# Reshaping a nanobody's interface with a nematode cystatin

The starting design was a 123-residue nanobody set against the helices and a neighbouring strand of a cystatin domain-containing protein from Strongylidae. Every structure and binding outcome here was computed, and nothing was measured.

Target sequence: MVFLHFLVVLFAAAQGASGSDSIEATVISNQAYDPSMNDNHLQVFKNLLNDYIKTKKMSFKKNQVQEKVINVGGKFSLFYTLTNFDCNGFIDFAREGKSNARFVKTIKVKCGGKPETTIN

Starting nanobody: QVQLQESGGGLVQAGGSLRVSCAASGRTISDYAMAWFRQAPGKEREFLAAMFRNGGTYYGDSVRGRFTISRDYAKNSVDLQLDGLRPEDTAVYYCAAAESSGASLLEFFYDYWGQGTQVTVSS

Here is the predicted structure of the unmutated complex.
């Protein structure tokens, strides 16, 4: 299942941000964290994400996104650091993506000093 | 850490084929997600194709079915076969490598870049 959506949420996330632009997002998958399988899990997730991003016509600036594979509670997970993104826009993008993605168990989003948002 | 050098560009007639190659030195290509981008004058860099460390591939929509990414461990290179070339494929073709992430259509995920090779397609 891909993150399939037609909305312009990430477009809004790339525009008009002020103050702290740092977003930390943790994408927790339904797959076990397994060093021998993590590259395969990464390919599955990234192919889905790349397809989803294509539909959003996103425009990014240099050094806006970092991605890291991490272990969260025994689950294959991805940690993102995003800069110069609109927090509410990114949360809308994540909710949309999660609603159509069986691969993704939970997304946690932390923007600046704001309380963490959990998307199940 | 890794240094990338593209080659194989040149002039080709519309409908023709060309193979561009990205030779890596310093480190083995199996340590990286590898990608090809291109940039035409006055345009932003466009994603073409990528290869994950596990050998999986991902293609941009504009080139799916015409371009094929592959790797050659003996030469430590990642190649892009360009078939069915059109004048709008004229651009500088860039190779890129990412150490810390999977293959992405977003150029900002790639840590290392080659100098580029020019492909010119005449009508």
């Amino acid at each position: 299942m891909v993150f399939l959506h037609f909305l312009v949420v990430l477009f809004a996330a790339a525009q008009g941000a002020s103050g702290s632009d740092s977003i930390e997002a943790t994408v927790i998958s339904n797959q076990a964290y397994d060093p021998s399988m993590n590259d395969n899990h990464l390919q599955v997730f990234k192919n889905l994400l790349n397809d989803y991003i294509k539909t959003k016509k996103m425009s990014f600036k240099k050094n806006q996104v970092q991605e890291k594979v991490i272990n969260v509670g025994g689950k294959f997970s991805l940690f993102y650091t995003l800069t110069n993104f609109d927090c509410n826009g990114f949360i809308d993008f994540a909710r949309e993506g999660k609603s159509n993605a069986r691969f993704v168990k939970t997304i946690k989003v932390k923007c600046g000093g704001k309380p963490e948002t959990t998307i199940n | 850490q890794v240094q990338l050098q593209e080659s194989g560009g040149g002039l080709v007639q519309a409908g023709g084929s060309l193979r561009v190659s990205c030779a890596a030195s310093g480190r083995t290509i199996s340590d990286y997600a590898m990608a090809w981008f291109r940039q035409a004058p006055g345009k932003e860099r466009e994603f073409l194709a990528a290869m994950f460390r596990n050998g999986g591939t991902y293609y941009g929509d504009s080139v799916r079915g015409r371009f094929t990414i592959s790797r050659d461990y003996a030469k430590n290179s990642v190649d892009l076969q360009l078939d069915g070339l059109r004048p709008e494929d004229t651009a500088v073709y860039y190779c890129a490598a990412a150490e810390s992430s999977g293959a992405s259509l977003l150029e900002f995920f790639y840590d290392y870049w080659g100098q580029g090779t020019q492909v010119t397609v005449s009508s």

Numbering runs sequentially along each chain, not by an antibody scheme.

In the binder's CDR2 loop, Phe52, Arg53, Asn54 and Tyr58 lined the target's helical stretch from Asp39 to Lys54, while framework Asp61 formed a salt bridge with that lysine. CDR3 reached across target Asn50, Ile53 and Phe60 to Glu67 on the strand. Each candidate was compared with the parent, meaning the best design so far.

## CDR2 and CDR3 along the target's helical face

The first candidate had tyrosine in place of Phe52, histidine in place of Gly102, phenylalanine in place of Leu106 and isoleucine in place of Phe108. It ranked far worse. The original residues had touched the target's helix, Phe60 loop and Glu67. No reliable pose emerged, and the blame could not be divided.

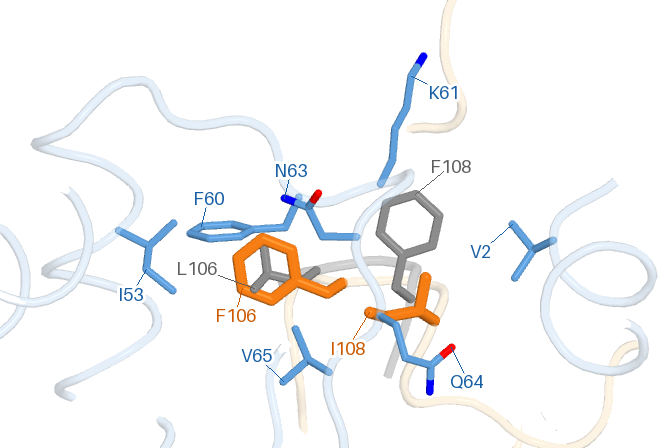
Isoleucine in place of Phe108 and phenylalanine in place of Leu106 near target Ile53, Phe60 and Val65, with old side chains gray, new ones orange and target residues blue. In every panel, a dashed line is a polar contact in that particular model; some don't hold up in repeat predictions, and the text doesn't count them.

Leucine in place of Asn54 was predicted to bind more weakly. The asparagine had hydrogen-bonded to target Asn40 and Gln43, whereas leucine only rested against target Asp39, probably a poor trade on so polar a surface.

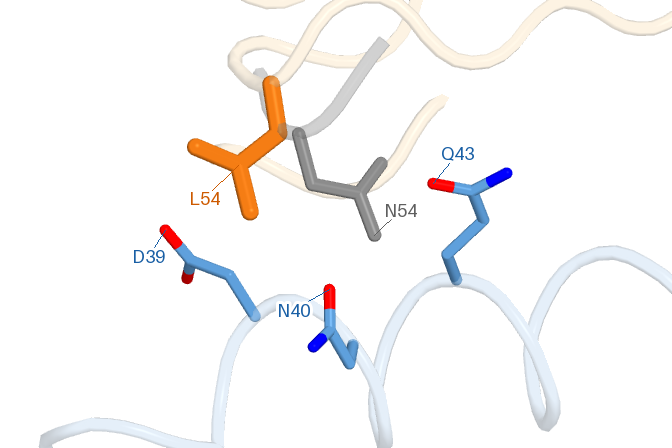
Leucine in place of Asn54, with target Asp39, Asn40 and Gln43.

A candidate with arginine in place of Thr57, methionine in place of Tyr58 and proline in place of both Leu105 and Phe108 was expected to be a far weaker binder. Its position on the target was uncertain. Leu105's backbone had hydrogen-bonded to target Asn50, and proline, being rigid and lacking an amide hydrogen, may have disturbed that arrangement, though no mutation was isolated.

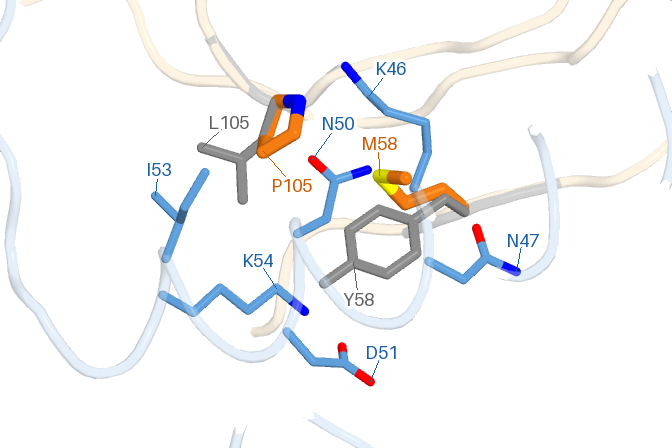
Methionine in place of Tyr58 and proline in place of Leu105, overlaid on the parent's pose near target Asn50, Asp51 and Lys54.

With alanine in place of Thr57, serine in place of Gly102, valine in place of Ala103 and proline in place of Leu106, the design ranked far worse. The altered CDR3 residues had supplied backbone hydrogen bonds to target Glu67 and Asn50 and packing against Ile53 and Phe60. The loop may have changed shape, but there was no dependable pose to check.

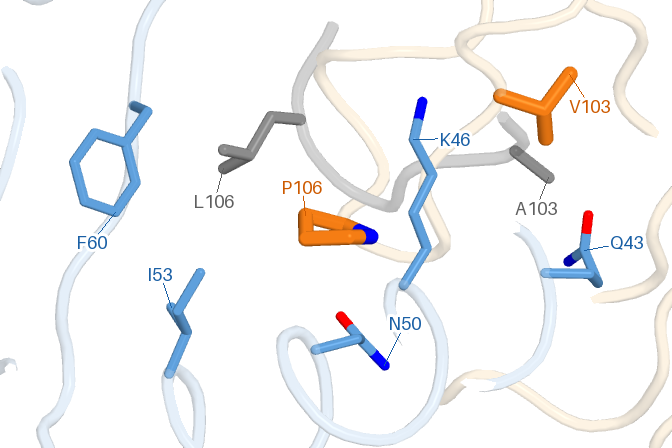
Proline in place of Leu106 and valine in place of Ala103, with target Asn50, Ile53 and Phe60.

Glutamine in place of Phe52, serine in place of Tyr58, tyrosine in place of Ala103 and aspartate in place of Phe109 together gave far weaker predicted binding. No trustworthy complex was found. Lost aromatic packing along the helix could have contributed, as could a negative charge where Phe109 had met target Glu67.

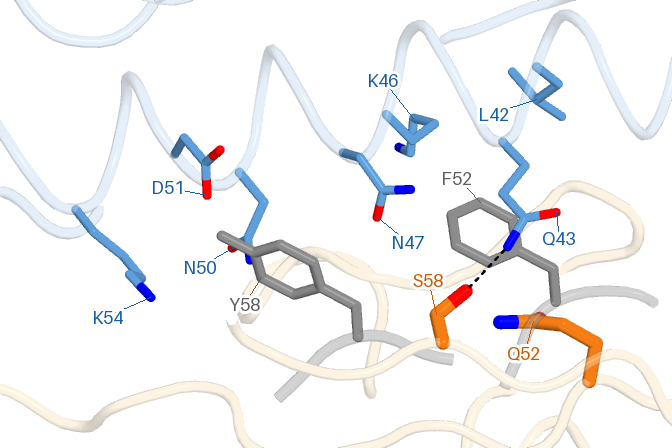
Serine in place of Tyr58 and glutamine in place of Phe52, with target Gln43, Lys46, Asp51 and Lys54.

Alanine in place of Tyr58 ranked far worse. The tyrosine had lain against target Asn47 and Asn50 and hydrogen-bonded to Asp51 and Lys54. The candidate could not be placed reliably, suggesting that this parent depended on contacts a methyl group could not supply.

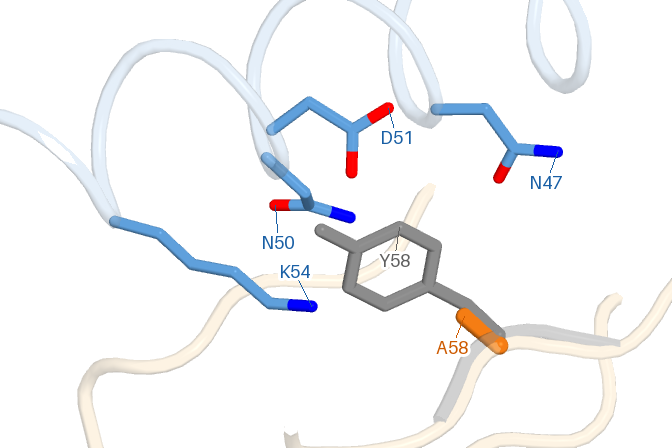
Alanine in place of Tyr58, overlaid on the parent's pose beside target Asn47, Asn50, Asp51 and Lys54.

Serine in place of Gly102 was expected to make a weaker binder. Glycine's backbone had hydrogen-bonded to target Glu67. Serine bonded to target Lys46 and Glu67 and touched Leu42, while binder Ser101 gained a hydrogen bond to target Asp39. These added contacts did not explain the loss; perhaps the loop needed glycine's small size or flexibility.

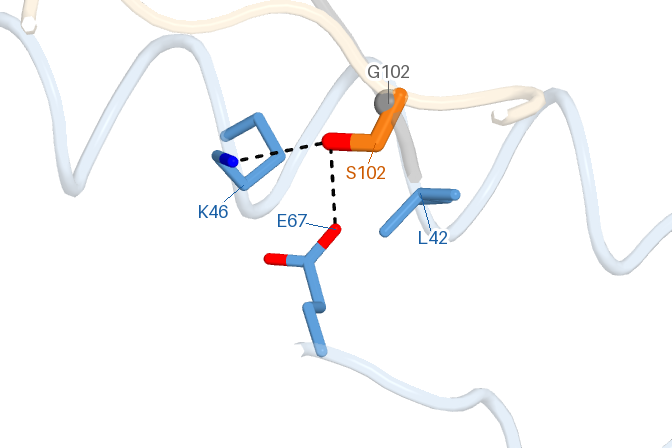
Serine in place of Gly102, with target Leu42, Lys46 and Glu67.

With serine in place of Asn54, the nanobody was predicted to bind more weakly. Serine kept the hydrogen bond to target Gln43 and touched Asp39 but lost the bond to Asn40. Polarity alone was apparently not enough without the amide's reach.

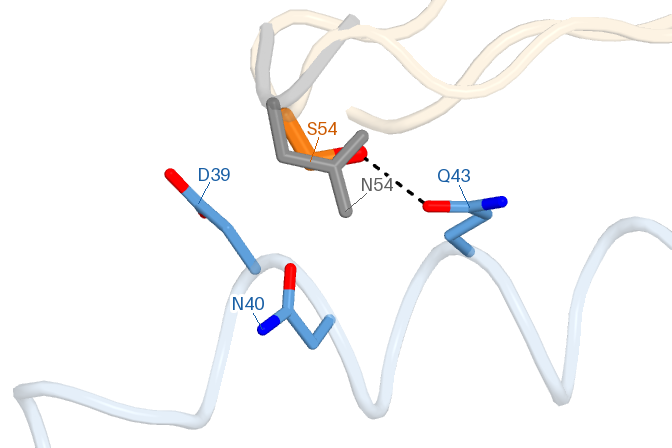
Serine in place of Asn54, with target Asp39, Asn40 and Gln43.

The next candidate carried serine in place of Phe52, tyrosine in place of Arg53, valine in place of Ser101 and methionine in place of Leu105. It ranked far worse and had no convincing pose. Removing Arg53's salt bridge to target Asp39 and Phe52's packing against target Gln43 and Lys46 were among the possible causes. The starting design remained the parent.

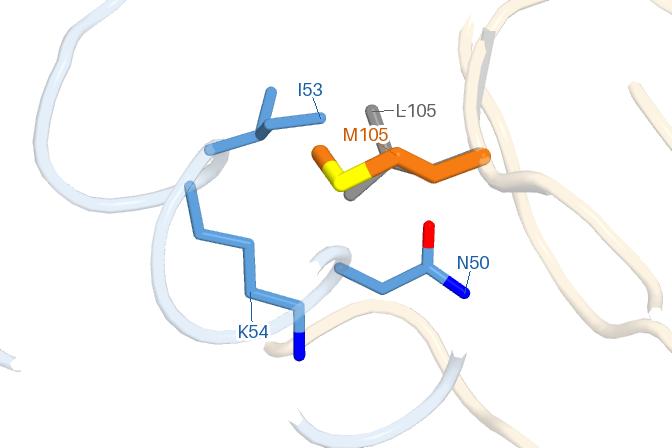
Methionine in place of Leu105, overlaid on the parent's pose near target Asn50, Ile53 and Lys54.

## The CDR2 side of the interface

Valine in place of Thr57 was predicted to bind more tightly, and this candidate became the parent. Threonine had only grazed target Gln43 and Asn47, and valine, with a methyl where the hydroxyl had been, grazed Gln43 alone. Binder Phe109 gained contact with target Tyr80, so the benefit may have been indirect.

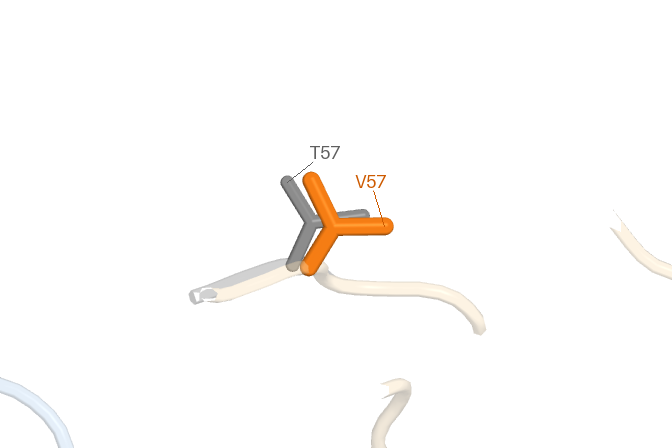
Valine in place of Thr57, with no target residue near enough to be drawn.

Phenylalanine in place of Tyr58 ranked far worse than the new parent. The ring still lay against target Asn50, Asp51 and Lys54, but the hydrogen bonds and the contact with Asn47 were gone. In this setting, an aromatic ring seemed to need its hydroxyl to suit those charged neighbours.

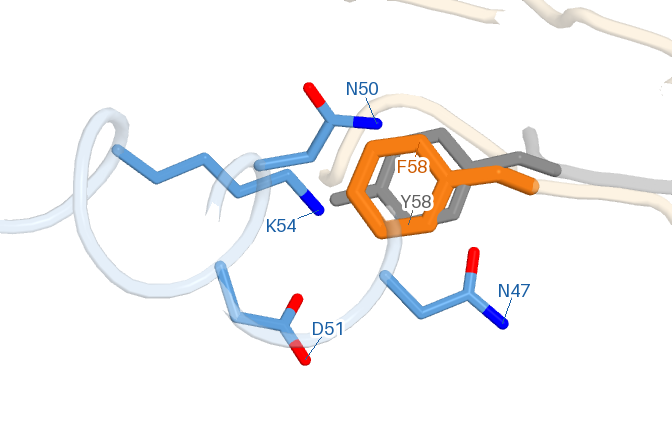
Phenylalanine in place of Tyr58, with target Asn47, Asn50, Asp51 and Lys54.

The candidate with lysine in place of Asn54 was expected to be a weaker binder. Lysine touched target Asp39 without forming a salt bridge and gave up the hydrogen bonds to Asn40 and Gln43. Binder Phe108 gained contact with target Gln64, while binder Phe109 left target Tyr80. As with leucine and serine, losing asparagine's bridging role was the likely cost.

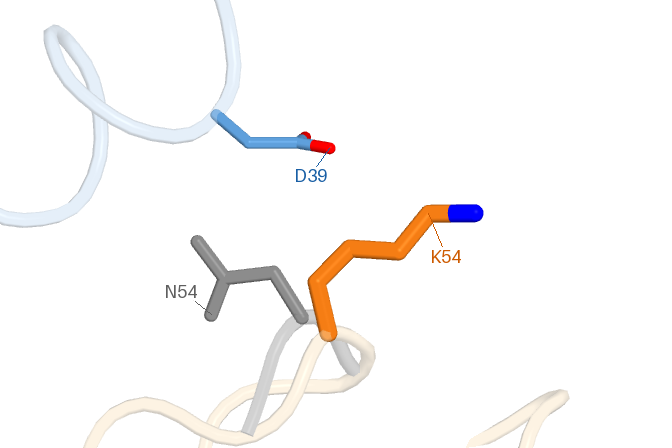
Lysine in place of Asn54 beside target Asp39, with the parent overlaid on the candidate's pose.

## CDR3 beside target Glu67

Proline in place of Ser100 ranked worse. Serine had brushed target Glu67, and proline made no lasting contact. So small a contact change explained little, though a stiffer backbone may have mattered.

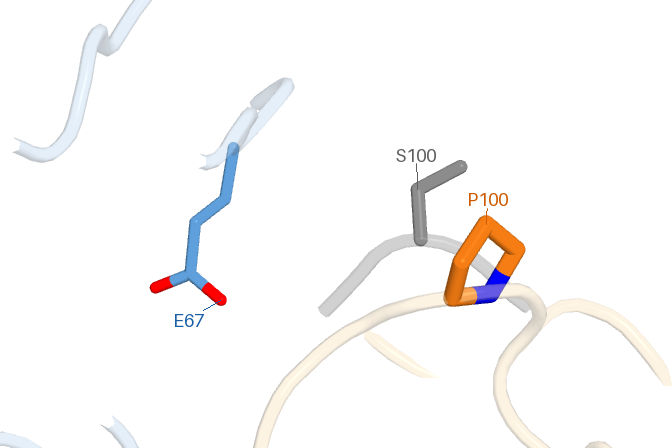
Proline in place of Ser100, with target Glu67.

Histidine in place of Gly102, now on its own, was predicted to bind far more weakly. Glycine's backbone had bonded to target Glu67, but histidine yielded no reliable pose. Together with the milder loss from serine, this suggested little room for a side chain.

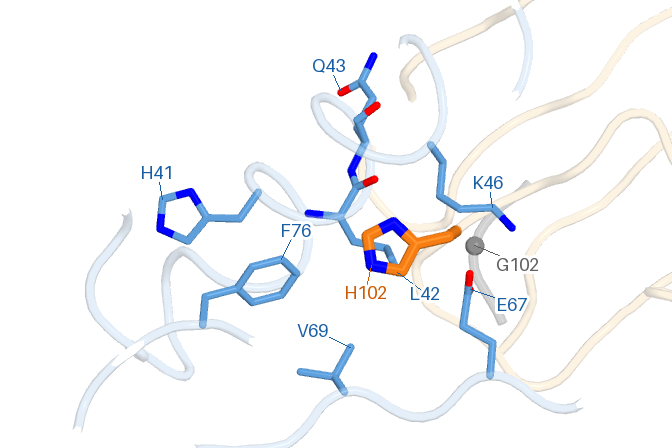
Histidine in place of Gly102, overlaid on the parent's pose near target Leu42, Lys46, Glu67 and Val69.

## Across the helix, the Phe60 loop and the strand

With lysine in place of Tyr58, the candidate ranked far worse. It could not be positioned with confidence. Although lysine might have paired with target Asp51, it removed the ring's packing and may have been repelled by target Lys54.

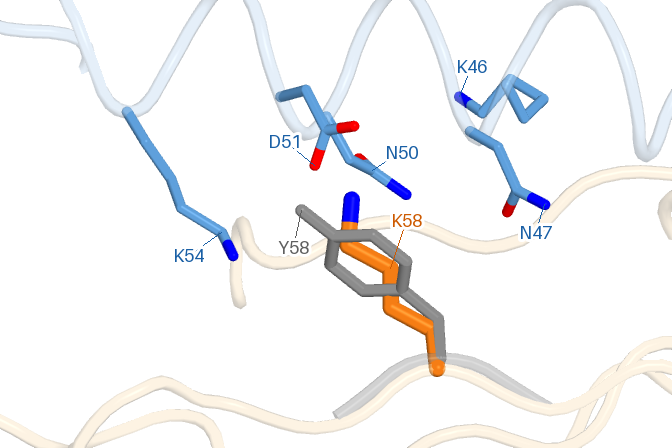
Lysine in place of Tyr58, overlaid on the parent's pose near target Asn50, Asp51 and Lys54.

Glycine in place of Ser101 was expected to make a stronger binder and was carried forward alongside Val57. Serine had rested against target Glu67, while glycine only skimmed target Leu42. Binder Gly102 lost its backbone bond to Glu67, but binder Ser100 now packed against that glutamate and hydrogen-bonded to it. Added flexibility probably let the loop resettle.

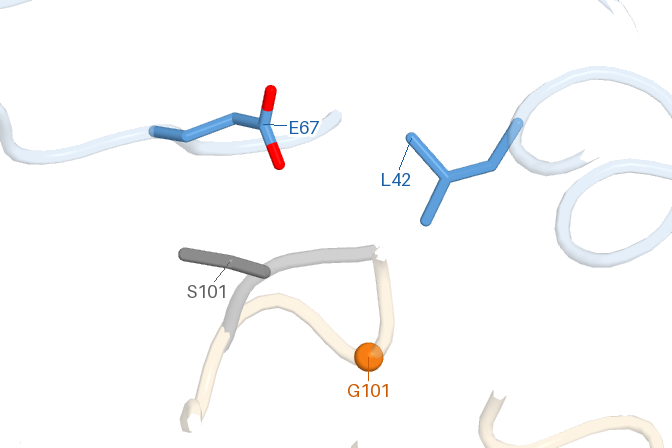
Glycine in place of Ser101, with target Leu42 and Glu67.

Another candidate carried lysine in place of Gly56, leucine in place of Tyr58, phenylalanine in place of Leu106 and isoleucine in place of Phe108. It ranked better and became the parent.

Binder Lys56 lay against target Gln43, which glycine had scarcely reached. Binder Leu58 only brushed target Asn47 and Asn50, giving up tyrosine's hydrogen bonds. In CDR3, Phe106 kept leucine's contacts with target Ile53 and Phe60 and extended to Asn50 and Lys54, while Ile108 held target Phe60, Asn63 and Val65 but lost Phe85.

Elsewhere, binder Ser104 gained a hydrogen bond to target Asn50, and binder Arg53 and Phe109 gained packing against target Asp39 and Leu49, respectively. Binder Arg64 no longer sat near the like charge of target Lys54, although binder Phe52 and Leu105 lost their respective contacts with target Asn47 and Lys54. Broader packing and less repulsion may have offset the missing tyrosine, but no single mutation could be credited.

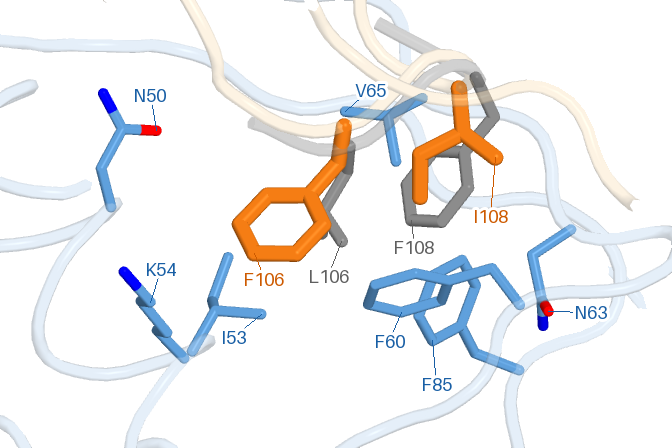
Isoleucine in place of Phe108 and phenylalanine in place of Leu106, with target Ile53, Phe60, Asn63 and Val65.

Glutamate in place of Gly101 was predicted to bind far more weakly and was not kept. Glycine had lightly touched target Leu42, and glutamate gave no dependable pose. A larger, negative side chain near target Asp39 and Glu67 may have brought both crowding and repulsion.

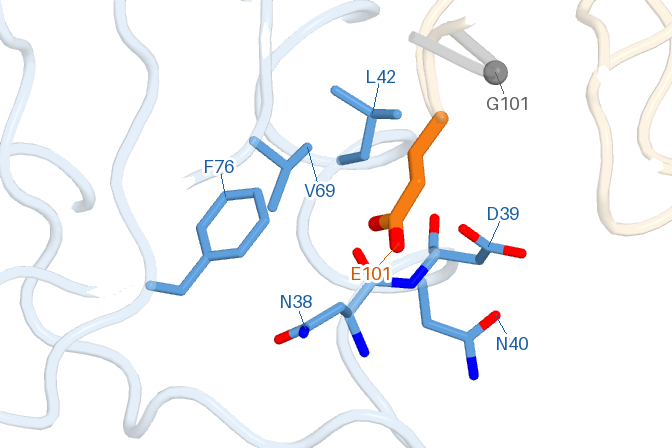
Glutamate in place of Gly101, overlaid on the parent's pose near target Asp39, Leu42 and Val69.

## The whole interface

The best design carried Lys56, Val57, Leu58, Gly101, Phe106 and Ile108. It ranked far better than the start, and its interface was predicted with confidence.

Final nanobody: QVQLQESGGGLVQAGGSLRVSCAASGRTISDYAMAWFRQAPGKEREFLAAMFRNGKVLYGDSVRGRFTISRDYAKNSVDLQLDGLRPEDTAVYYCAAAESGGASLFEIFYDYWGQGTQVTVSS

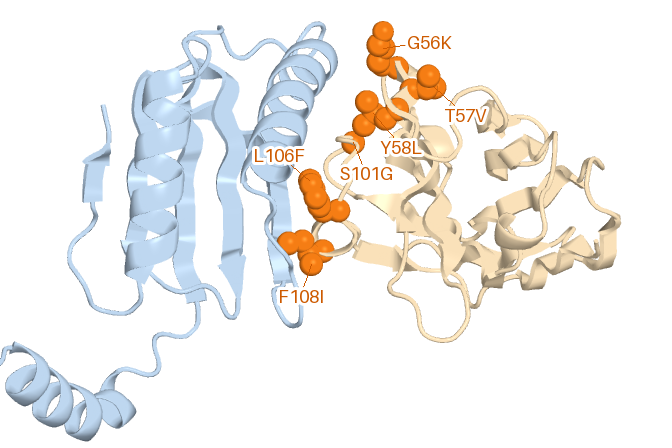
The final complex, with the target pale blue, the binder pale orange and side chains that differ from the start as orange spheres.

Along the target's polar helix, the predictions favored Asn54 in the binder, bridging target Asn40 and Gln43, over leucine, serine or lysine. The best design also kept binder Phe52 against the helix, and salt bridges from binder Arg53 and Asp61 to target Asp39 and Lys54. Valine was preferred to threonine at binder position 57.

In CDR3, the predictions favored Ser100 facing target Glu67, followed by glycines at 101 and 102. Binder residues 103 to 105 hydrogen-bonded to target Asn50, and hydrophobic Phe106, Ile108 and Phe109 covered the target patch of Leu49, Ile53, Phe60 and Val65.

In the binder, the predictions argued against proline at 100, glutamate at 101, side chains at 102, and replacing Tyr58 on its own. Leucine at 58 appeared only within a favorable combination, and the mutations at 106 and 108 in that combination had also been part of a much worse candidate, so such changes are best judged together with their neighbours.